The target was a bacterial DUF1905 domain-containing protein.

Target sequence: MNPNYSLARFTAILQKSTEKRGWTYVIWPESASFFGTRARVKVRASAEGEVFEGSFMPLGDGNHKLPLKGNFLELIEKEVGDQVSISILERLDTGPTCDIS

Starting antibody Fv, numbered sequentially along each chain: VH: QVHLQQSGAELMKPGASVKISCKATGYPFKFHYLEWVKQRPGHGLEWLGEIYAFDGDSHYNEKFKGKATFTTDTSSNTAYMQLSSLTSEDSAVYYCSRTDDEESFLYWGQGTSVTVSS VL: DIVMTQATPSIPVTPGESVSISCRSNKSLKDKGGVDQLYWFLQRPGQSPRLLIFRASNLVSGVPDRFSGSGSGTAFTLRISRVEAADVGIYFCLQALDGTDTFGAGTKLELK

Folding the sequences together gives this model.
Amino acid sequence: MNPNYSLARFTAILQKSTEKRGWTYVIWPESASFFGTRARVKVRASAEGEVFEGSFMPLGDGNHKLPLKGNFLELIEKEVGDQVSISILERLDTGPTCDIS
Amino acid sequence: QVHLQQSGAELMKPGASVKISCKATGYPFKFHYLEWVKQRPGHGLEWLGEIYAFDGDSHYNEKFKGKATFTTDTSSNTAYMQLSSLTSEDSAVYYCSRTDDEESFLYWGQGTSVTVSS
Amino acid sequence: DIVMTQATPSIPVTPGESVSISCRSNKSLKDKGGVDQLYWFLQRPGQSPRLLIFRASNLVSGVPDRFSGSGSGTAFTLRISRVEAADVGIYFCLQALDGTDTFGAGTKLELK
Repeated sequence: MNPNYSLARFTAILQKSTEKRGWTYVIWPESASFFGTRARVKVRASAEGEVFEGSFMPLGDGNHKLPLKGNFLELIEKEVGDQVSISILERLDTGPTCDIS
Repeated sequence: QVHLQQSGAELMKPGASVKISCKATGYPFKFHYLEWVKQRPGHGLEWLGEIYAFDGDSHYNEKFKGKATFTTDTSSNTAYMQLSSLTSEDSAVYYCSRTDDEESFLYWGQGTSVTVSS
Repeated sequence: DIVMTQATPSIPVTPGESVSISCRSNKSLKDKGGVDQLYWFLQRPGQSPRLLIFRASNLVSGVPDRFSGSGSGTAFTLRISRVEAADVGIYFCLQALDGTDTFGAGTKLELK
């Protein structure tokens, strides 16, 4: 019987872009190192215990941002400026596998 | 269900100001942008700008800066647009519409007619 | 501002015909992720705009599948197969890429 467990955990502050239609998101400074890439990475994750699918999007400076959608923010009762606990449960990319097992 | 209910028609004099409202129900208002769109007969549709409901962060079409001002009241889930220094060119139907990351412009208010008499 | 052009102001149709409505932009509508930020709306007389197609080719749930969107970059087409009386109205394209959102001038679909 295999229990569910996280691949990584971090906390971050919810931020919002000031660009037109800017999204709310968190930044994980270790994301590029953890995933071994600065490209988009699709994941299954949880925030405050609630599971979601999301994508780490390139920022252009080598880091990623992880957007959190408005309906999900309501569900986890978090607003811009709040601290959020994130667990990475599974990487969902379908591209070529890097052999590091 | 998502619903956007706008305030009623306005008959205004030149030089006055008017404030129209858009009351949102059925979604988490403070986590979404609300868009304002102008429709003048013979001139099609023009995007006026948007406001993020939580903090009031706004982006205006440059053509309407100084003409339109956006505000929100998160306690009543209501967005407002004020039009100042009204002229006949401001006579139009004004719509509010919600945007988000995946369903932008799916939901529209019923429109508010503003008529500026000469 | 990005200029959106709908070259045809009106298209008369007979029910059962198929029709295509064109929309062009003076700049590419692809965002940083390669997604075309182009939207199609129908406005029936006396009604609010109704979103039909989002991001160039995605059909909104509840819109009949006889509507389809195609194109990329700077040229886009809305196709309506087997036009019905309920399809009468003005069709607008919208670009929502960056800066100011802009609409095309509209194409009126009317029955002969």

All structures and binding effects here were computed, not measured, and may be mistaken.

## Design 1

VH D57T, VH F105L and VL D101Y together gave a much poorer predicted binder than the starting sequence. VH D57 had formed a salt bridge with target K16, VH F105 had grazed target R21, and VL D101 had paired with target K20 and R21. The edits took negative charge away from a basic patch, but with no reliable pose for the variant, the responsible edit remained unknown.

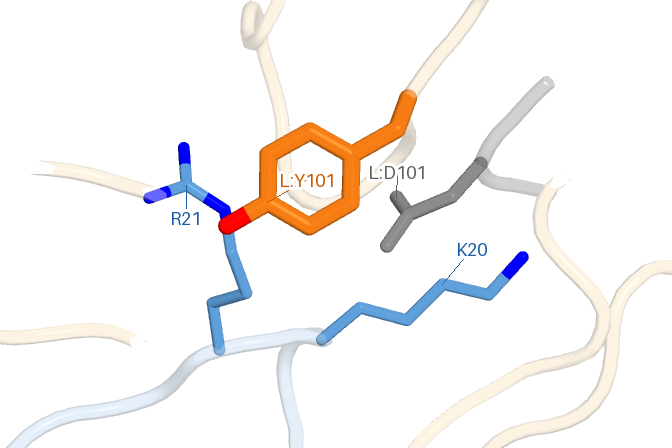
VL D101Y is shown near target K20 and R21, with the old side chain in gray, the new one in orange and target residues in blue. Dashes in these pictures mark polar contacts in a single prediction; the text goes by what most predictions agree on, which may be fewer bonds.

## Design 2

With VH F31N and VL D101K, predicted affinity was far lower. VH F31 had rested against target G70, L73, E74, K78 and E79, a broad surface for a small, polar asparagine to cover. Lysine at VL 101 reversed the charge facing target K20 and R21. Either lost packing or repulsion could have mattered, though the new complex was too uncertain to inspect.

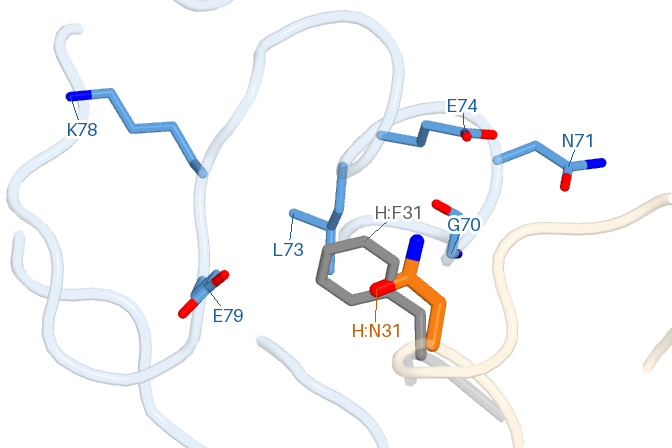
VH F31N is laid onto the earlier pose, beside target G70, N71, L73, E74, K78 and E79.

## Design 3

The combination of VH F54S, VH D101S and VL D101Y came out far behind in the prediction. In the parent sequence, the best so far, VH F54 had lain against target E79 and V80, and VH D101 against target W23. The serines offered less packing surface, and VL 101 again lost its acid. No dependable pose emerged, but that recurring loss made VL 101 a suspect.

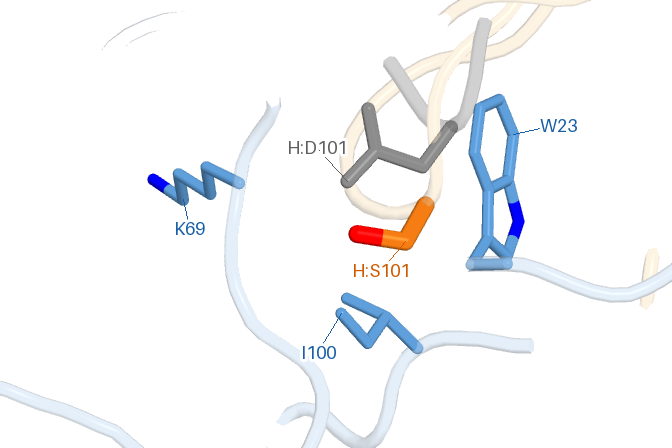
VH D101S appears with target W23, K69 and I100.

## Design 4

VH F31Y, VH F105M and VL G99T made a much poorer predicted binder, whose placement on the target was unclear. The backbone of VL G99 had hydrogen-bonded to target K20. Glycine permits backbone shapes that branched threonine resists, so the loop may have been distorted. However, the VH edits, facing target G70 to E79 and target R21 respectively, could also have contributed.

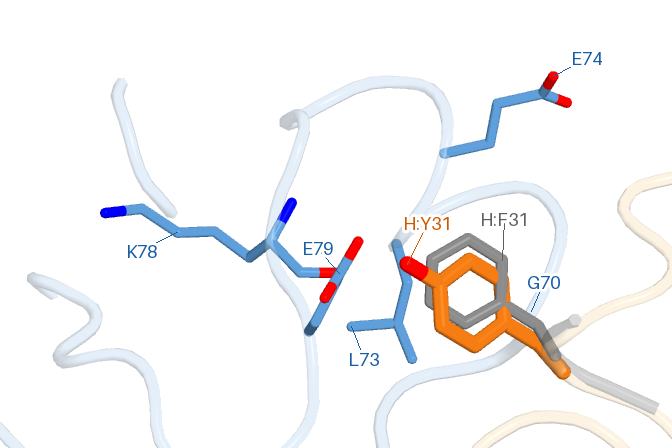
VH F31Y is superimposed on the earlier pose, with target G70, L73, E74, K78 and E79.

## Design 5

VH F31Y, VH H32Y and VL G33E made a better predicted binder, which became the parent sequence. VH Y31 kept the ring against target G70, L73 and E74, exchanging its other packing for a hydrogen bond to the backbone of target K78. VH Y32 only brushed target G70 and N71, whereas histidine had sat against G70. VL E33 reached target R40 with a salt bridge, where glycine had made no lasting contact.

The new polar contacts plausibly helped, although their contributions were inseparable. The result also suggested that VH F31Y alone had not sunk design 4.

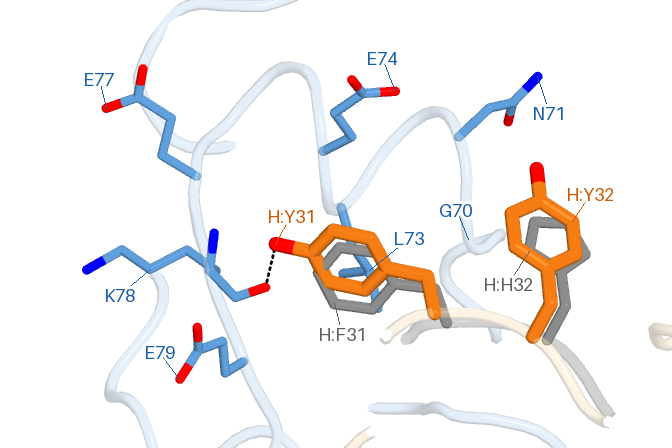
VH F31Y and VH H32Y face target G70, N71, L73, E74, E77, K78 and E79.

## Design 6

Predicted affinity was much lower after VH Y31E and VH D55F. Glutamate replaced an aromatic ring with a negative charge near target E74 and E79, probably costing packing and adding repulsion. VH D55 had made only glancing contact with target K16, though a bulky phenylalanine might have crowded that spot. There was no trustworthy pose to check either idea.

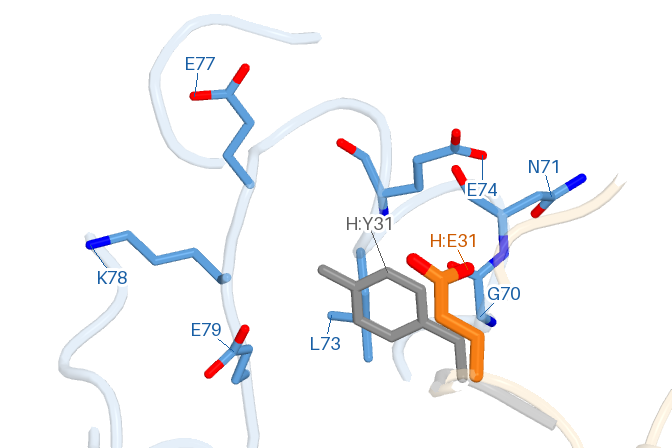
VH Y31E is placed on the earlier pose, among target residues including L73, E74, K78 and E79.

## Design 7

A design carrying VH Y33K, VH F54W and VL L97F fell far behind in the prediction and could not be placed reliably. VH Y33 had hydrogen-bonded to target K16 and the G22 backbone while lying against R21, so lysine brought positive charge into an already basic region. Larger side chains may also have disturbed VH 54 against target E79, or the backbone hydrogen bond from VL 97 to target K20.

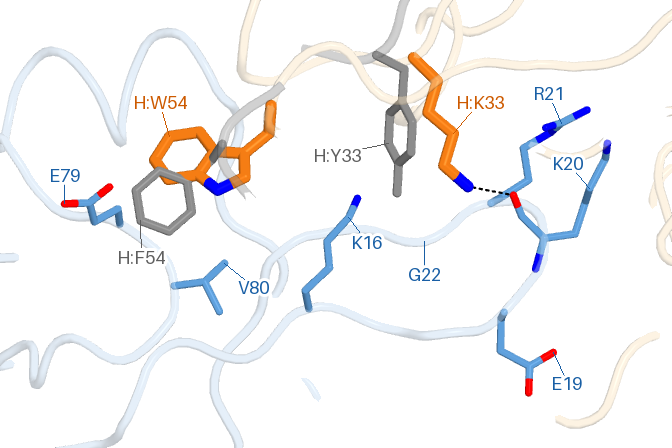
VH Y33K and VH F54W are drawn with target K16, E19 to G22, E79 and V80.

## Design 8

VH Y52E, VH D101W and VL G99W yielded a far poorer predicted binder. The original residues had met target K16, W23 and K20, respectively. Glutamate might in principle have paired with target K16, but it sacrificed a ring, and the tryptophans demanded much more room in the CDR3 loops. Without a credible pose, crowding remained a guess.

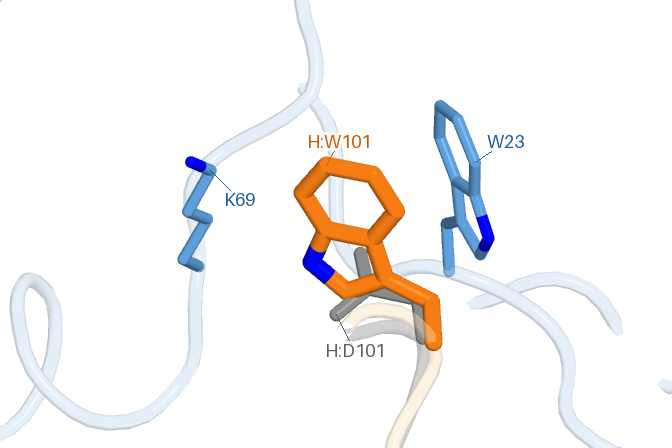
VH D101W is overlaid on the earlier pose, next to target W23 and K69.

## Design 9

With VH P28L and VH Y52F, predicted affinity was higher, and both edits were kept. VH P28 had leaned on target E74; leucine, which has the backbone NH that proline lacks, made a backbone hydrogen bond to it. VH F52 stayed against target K16, suggesting that the hydroxyl was dispensable.

Neighboring changes may have helped too. VH Y32 gained a hydrogen bond to target E74, VH Y33 settled against target K16 and VH D101 against target K69, while VH F105 lost its packing with target R21.

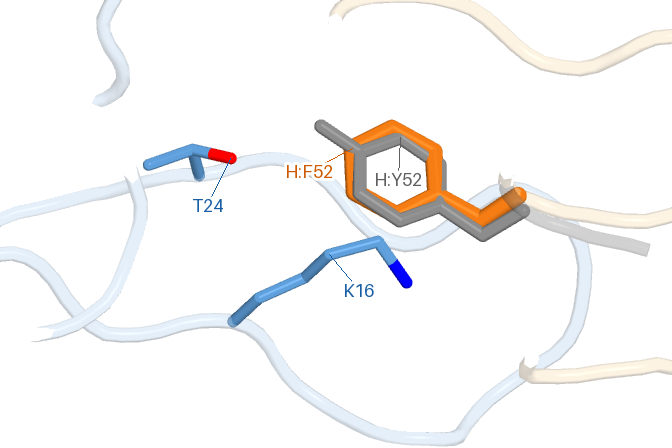
VH Y52F is seen beside target K16 and T24.

## Design 10

VH D57L with VH E102D came out ahead in the prediction and became the parent sequence. VH 57 traded its salt bridge with target K16 for packing against target T18, while the shorter acid at VH 102 kept the salt bridge to target K69 but stopped packing against it and target W23. Elsewhere, VH Y32 gained packing with target E74, VH D100 with target K69, and VH H59 hydrogen-bonded to the target K20 backbone.

Salt bridges pay a price for shedding water, which may explain why the one at VH 57 proved expendable.

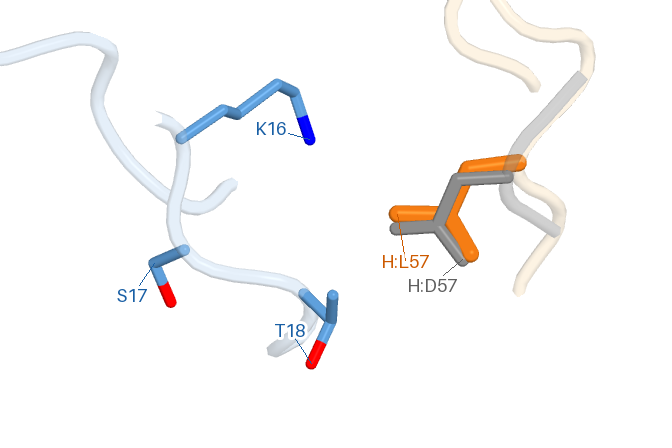
VH D57L is shown with target K16, S17 and T18.

## Design 11

VH Y27H, VH E35D and VH D100S gave a poorer predicted binder. VH 27 still just grazed target E74, and VH 35 still paired with target R21. The clearest change was at VH 100: aspartate had nestled against target K69 and G70 and hydrogen-bonded to the G70 and N71 backbone, whereas serine scarcely reached G70. Aspartate suits the free NH groups at the start of a helix, making its loss the likeliest cause, although other contacts shifted too.

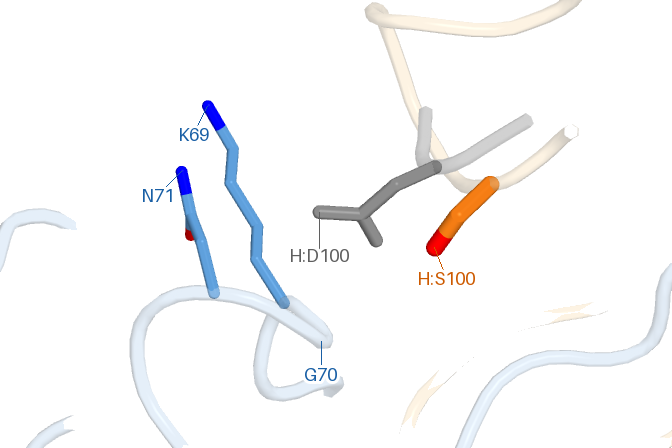
VH D100S sits beside target K69, G70 and N71.

## Design 12

Predicted affinity dropped steeply with VH E103N, VL A96E and VL D101Y. VL E96 turned a faint contact with target R21 into a salt bridge, but VH E35 lost its own bridge to that arginine. VL Y101 lay against and hydrogen-bonded to target R21, replacing the charge pairing with K20 and R21. VH 103 lost its hydrogen bond to target N71, and VH W47 its packing with target K20. An extra acid nearby apparently could not offset these losses.

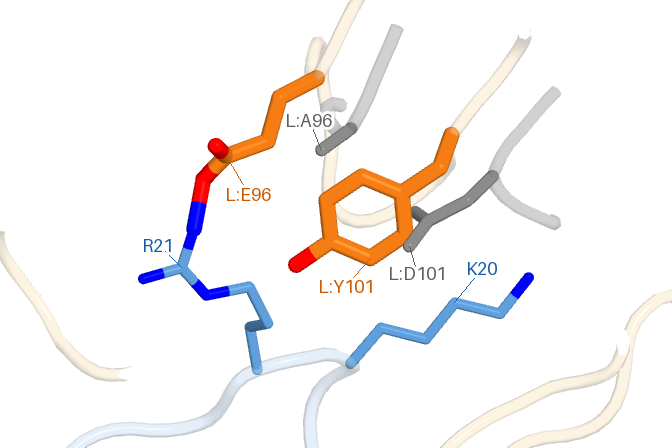
VL D101Y and VL A96E appear with target K20 and R21.

## Design 13

VH Y27I, VH Y32L and VH F54I left the design far behind in the prediction. None of the new side chains held a consistent contact. VH Y27 had been marginal, but VH Y32 had covered target G70, N71 and E74, hydrogen-bonding to the last, and VH F54 had covered target E79 and V80. The salt bridge from VH K30 to target E79 also disappeared. The aliphatic replacements probably lacked the reach and flat faces of the rings.

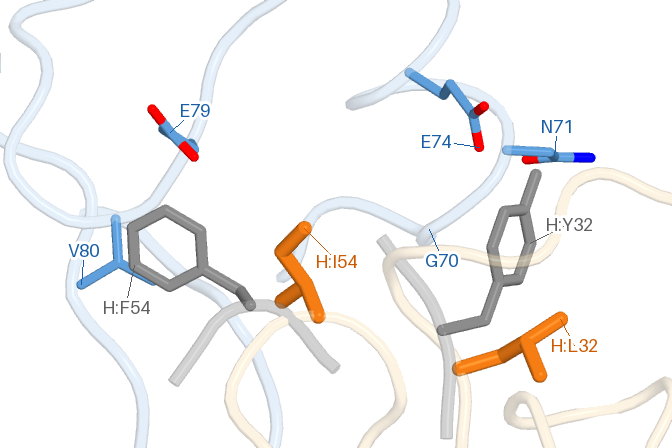
VH Y32L and VH F54I are drawn with target G70, N71, E74, E79 and V80.

## Design 14

After VH L28R and VL E33G, predicted affinity was about the same, and the parent sequence was retained. VH R28 preserved the backbone hydrogen bond to target E74 and added packing there. VL E33, by then resting against target M57, gave way to a glycine that skimmed target R40. Either both edits mattered little or their effects cancelled.

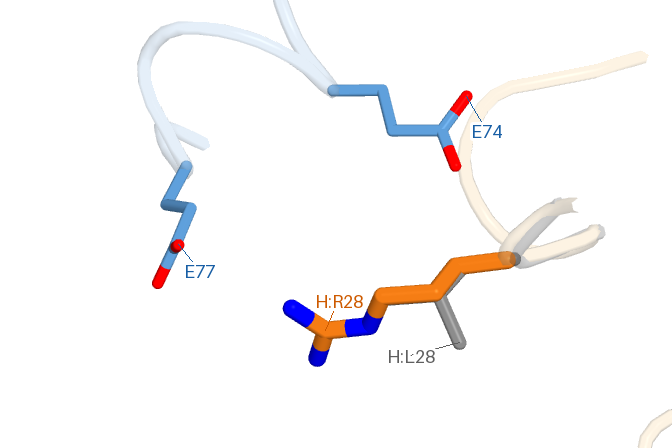
VH L28R is shown near target E74 and E77.

## Design 15

VH F29L, VL V35I and VL L97V produced a better predicted binder and were carried forward. None of the new residues touched the target steadily, and of the old ones only VL L97 had, through its backbone. Backbone hydrogen bonding to target K20 moved from VL 97 and VL G99 to VL D98. VH K30 gained packing against target E79, while VH E103 lost its hydrogen bond to target N71. These contacts did not clearly explain the gain; subtle loop reshaping was one possibility.

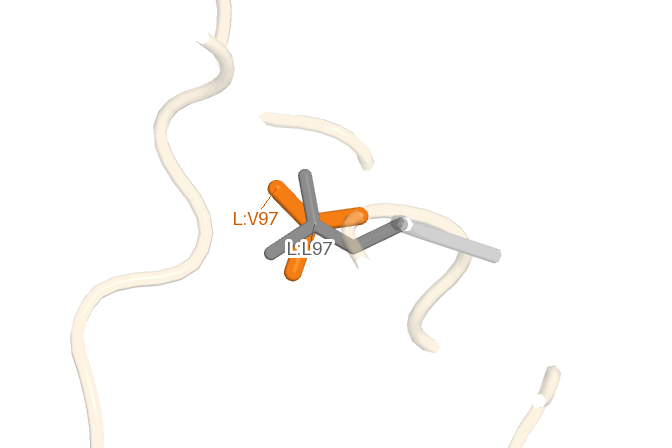
VL L97V is shown, with no target residue near enough to draw.

## Design 16

VH K30R and VH S104R came out behind in the prediction. VH R30 kept the salt bridge to target E79 but lost the packing. At VH 104, a serine that had hardly met target R21 became an arginine pressed against it, positive charge beside positive charge. VH E35 lost its salt bridge to target R21, and VH E50 its hydrogen bond to that residue's backbone. This disturbance probably outweighed new contacts from VH D101 to target W23 and G70.

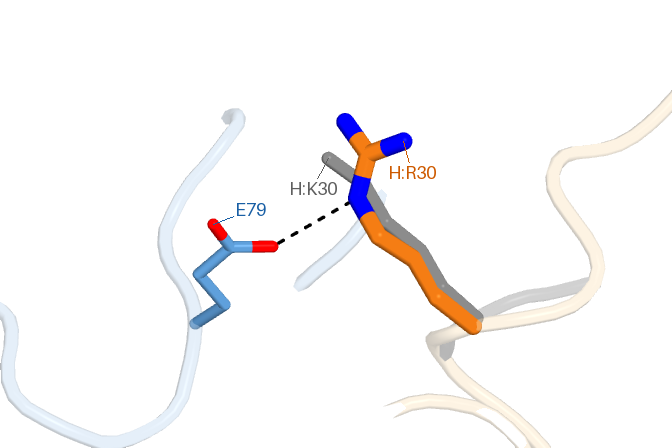
VH K30R appears beside target E79.

## The final design

Design 15 was the best overall, a far better predicted binder than the start, with a confidently modelled interface. It carried VH P28L, F29L, F31Y, H32Y, Y52F, D57L and E102D, together with VL G33E, V35I and L97V.

Final sequence: VH: QVHLQQSGAELMKPGASVKISCKATGYLLKYYYLEWVKQRPGHGLEWLGEIFAFDGLSHYNEKFKGKATFTTDTSSNTAYMQLSSLTSEDSAVYYCSRTDDDESFLYWGQGTSVTVSS VL: DIVMTQATPSIPVTPGESVSISCRSNKSLKDKEGIDQLYWFLQRPGQSPRLLIFRASNLVSGVPDRFSGSGSGTAFTLRISRVEAADVGIYFCLQAVDGTDTFGAGTKLELK

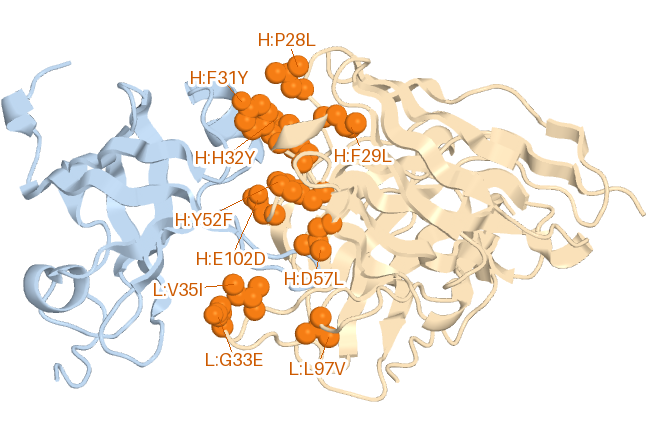
The whole final complex shows the target in pale blue, the binder in pale orange and side chains that differ from the start as orange spheres.

## What the predictions favored

Because edits always came in groups, preferences at single positions were inferences. Around the target's basic K16 to R21 stretch, the predictions favored acids at VH 35, VH 50 and VL 101, supported by the rings of VH Y33, W47, F52 and H59, with leucine at VH 57. Near target K69 to N71, they favored aspartate at VH 100 and an acid at VH 102. Along target G70 to V80, they favored tyrosines at VH 31 and 32, phenylalanine at VH 54, lysine at VH 30 and a backbone NH at VH 28.

The changes to avoid, as predicted, were removing the acid at VL 101, adding positive charge near target K20 and R21, replacing the contacting rings with smaller or charged side chains and, less certainly, enlarging VL G99.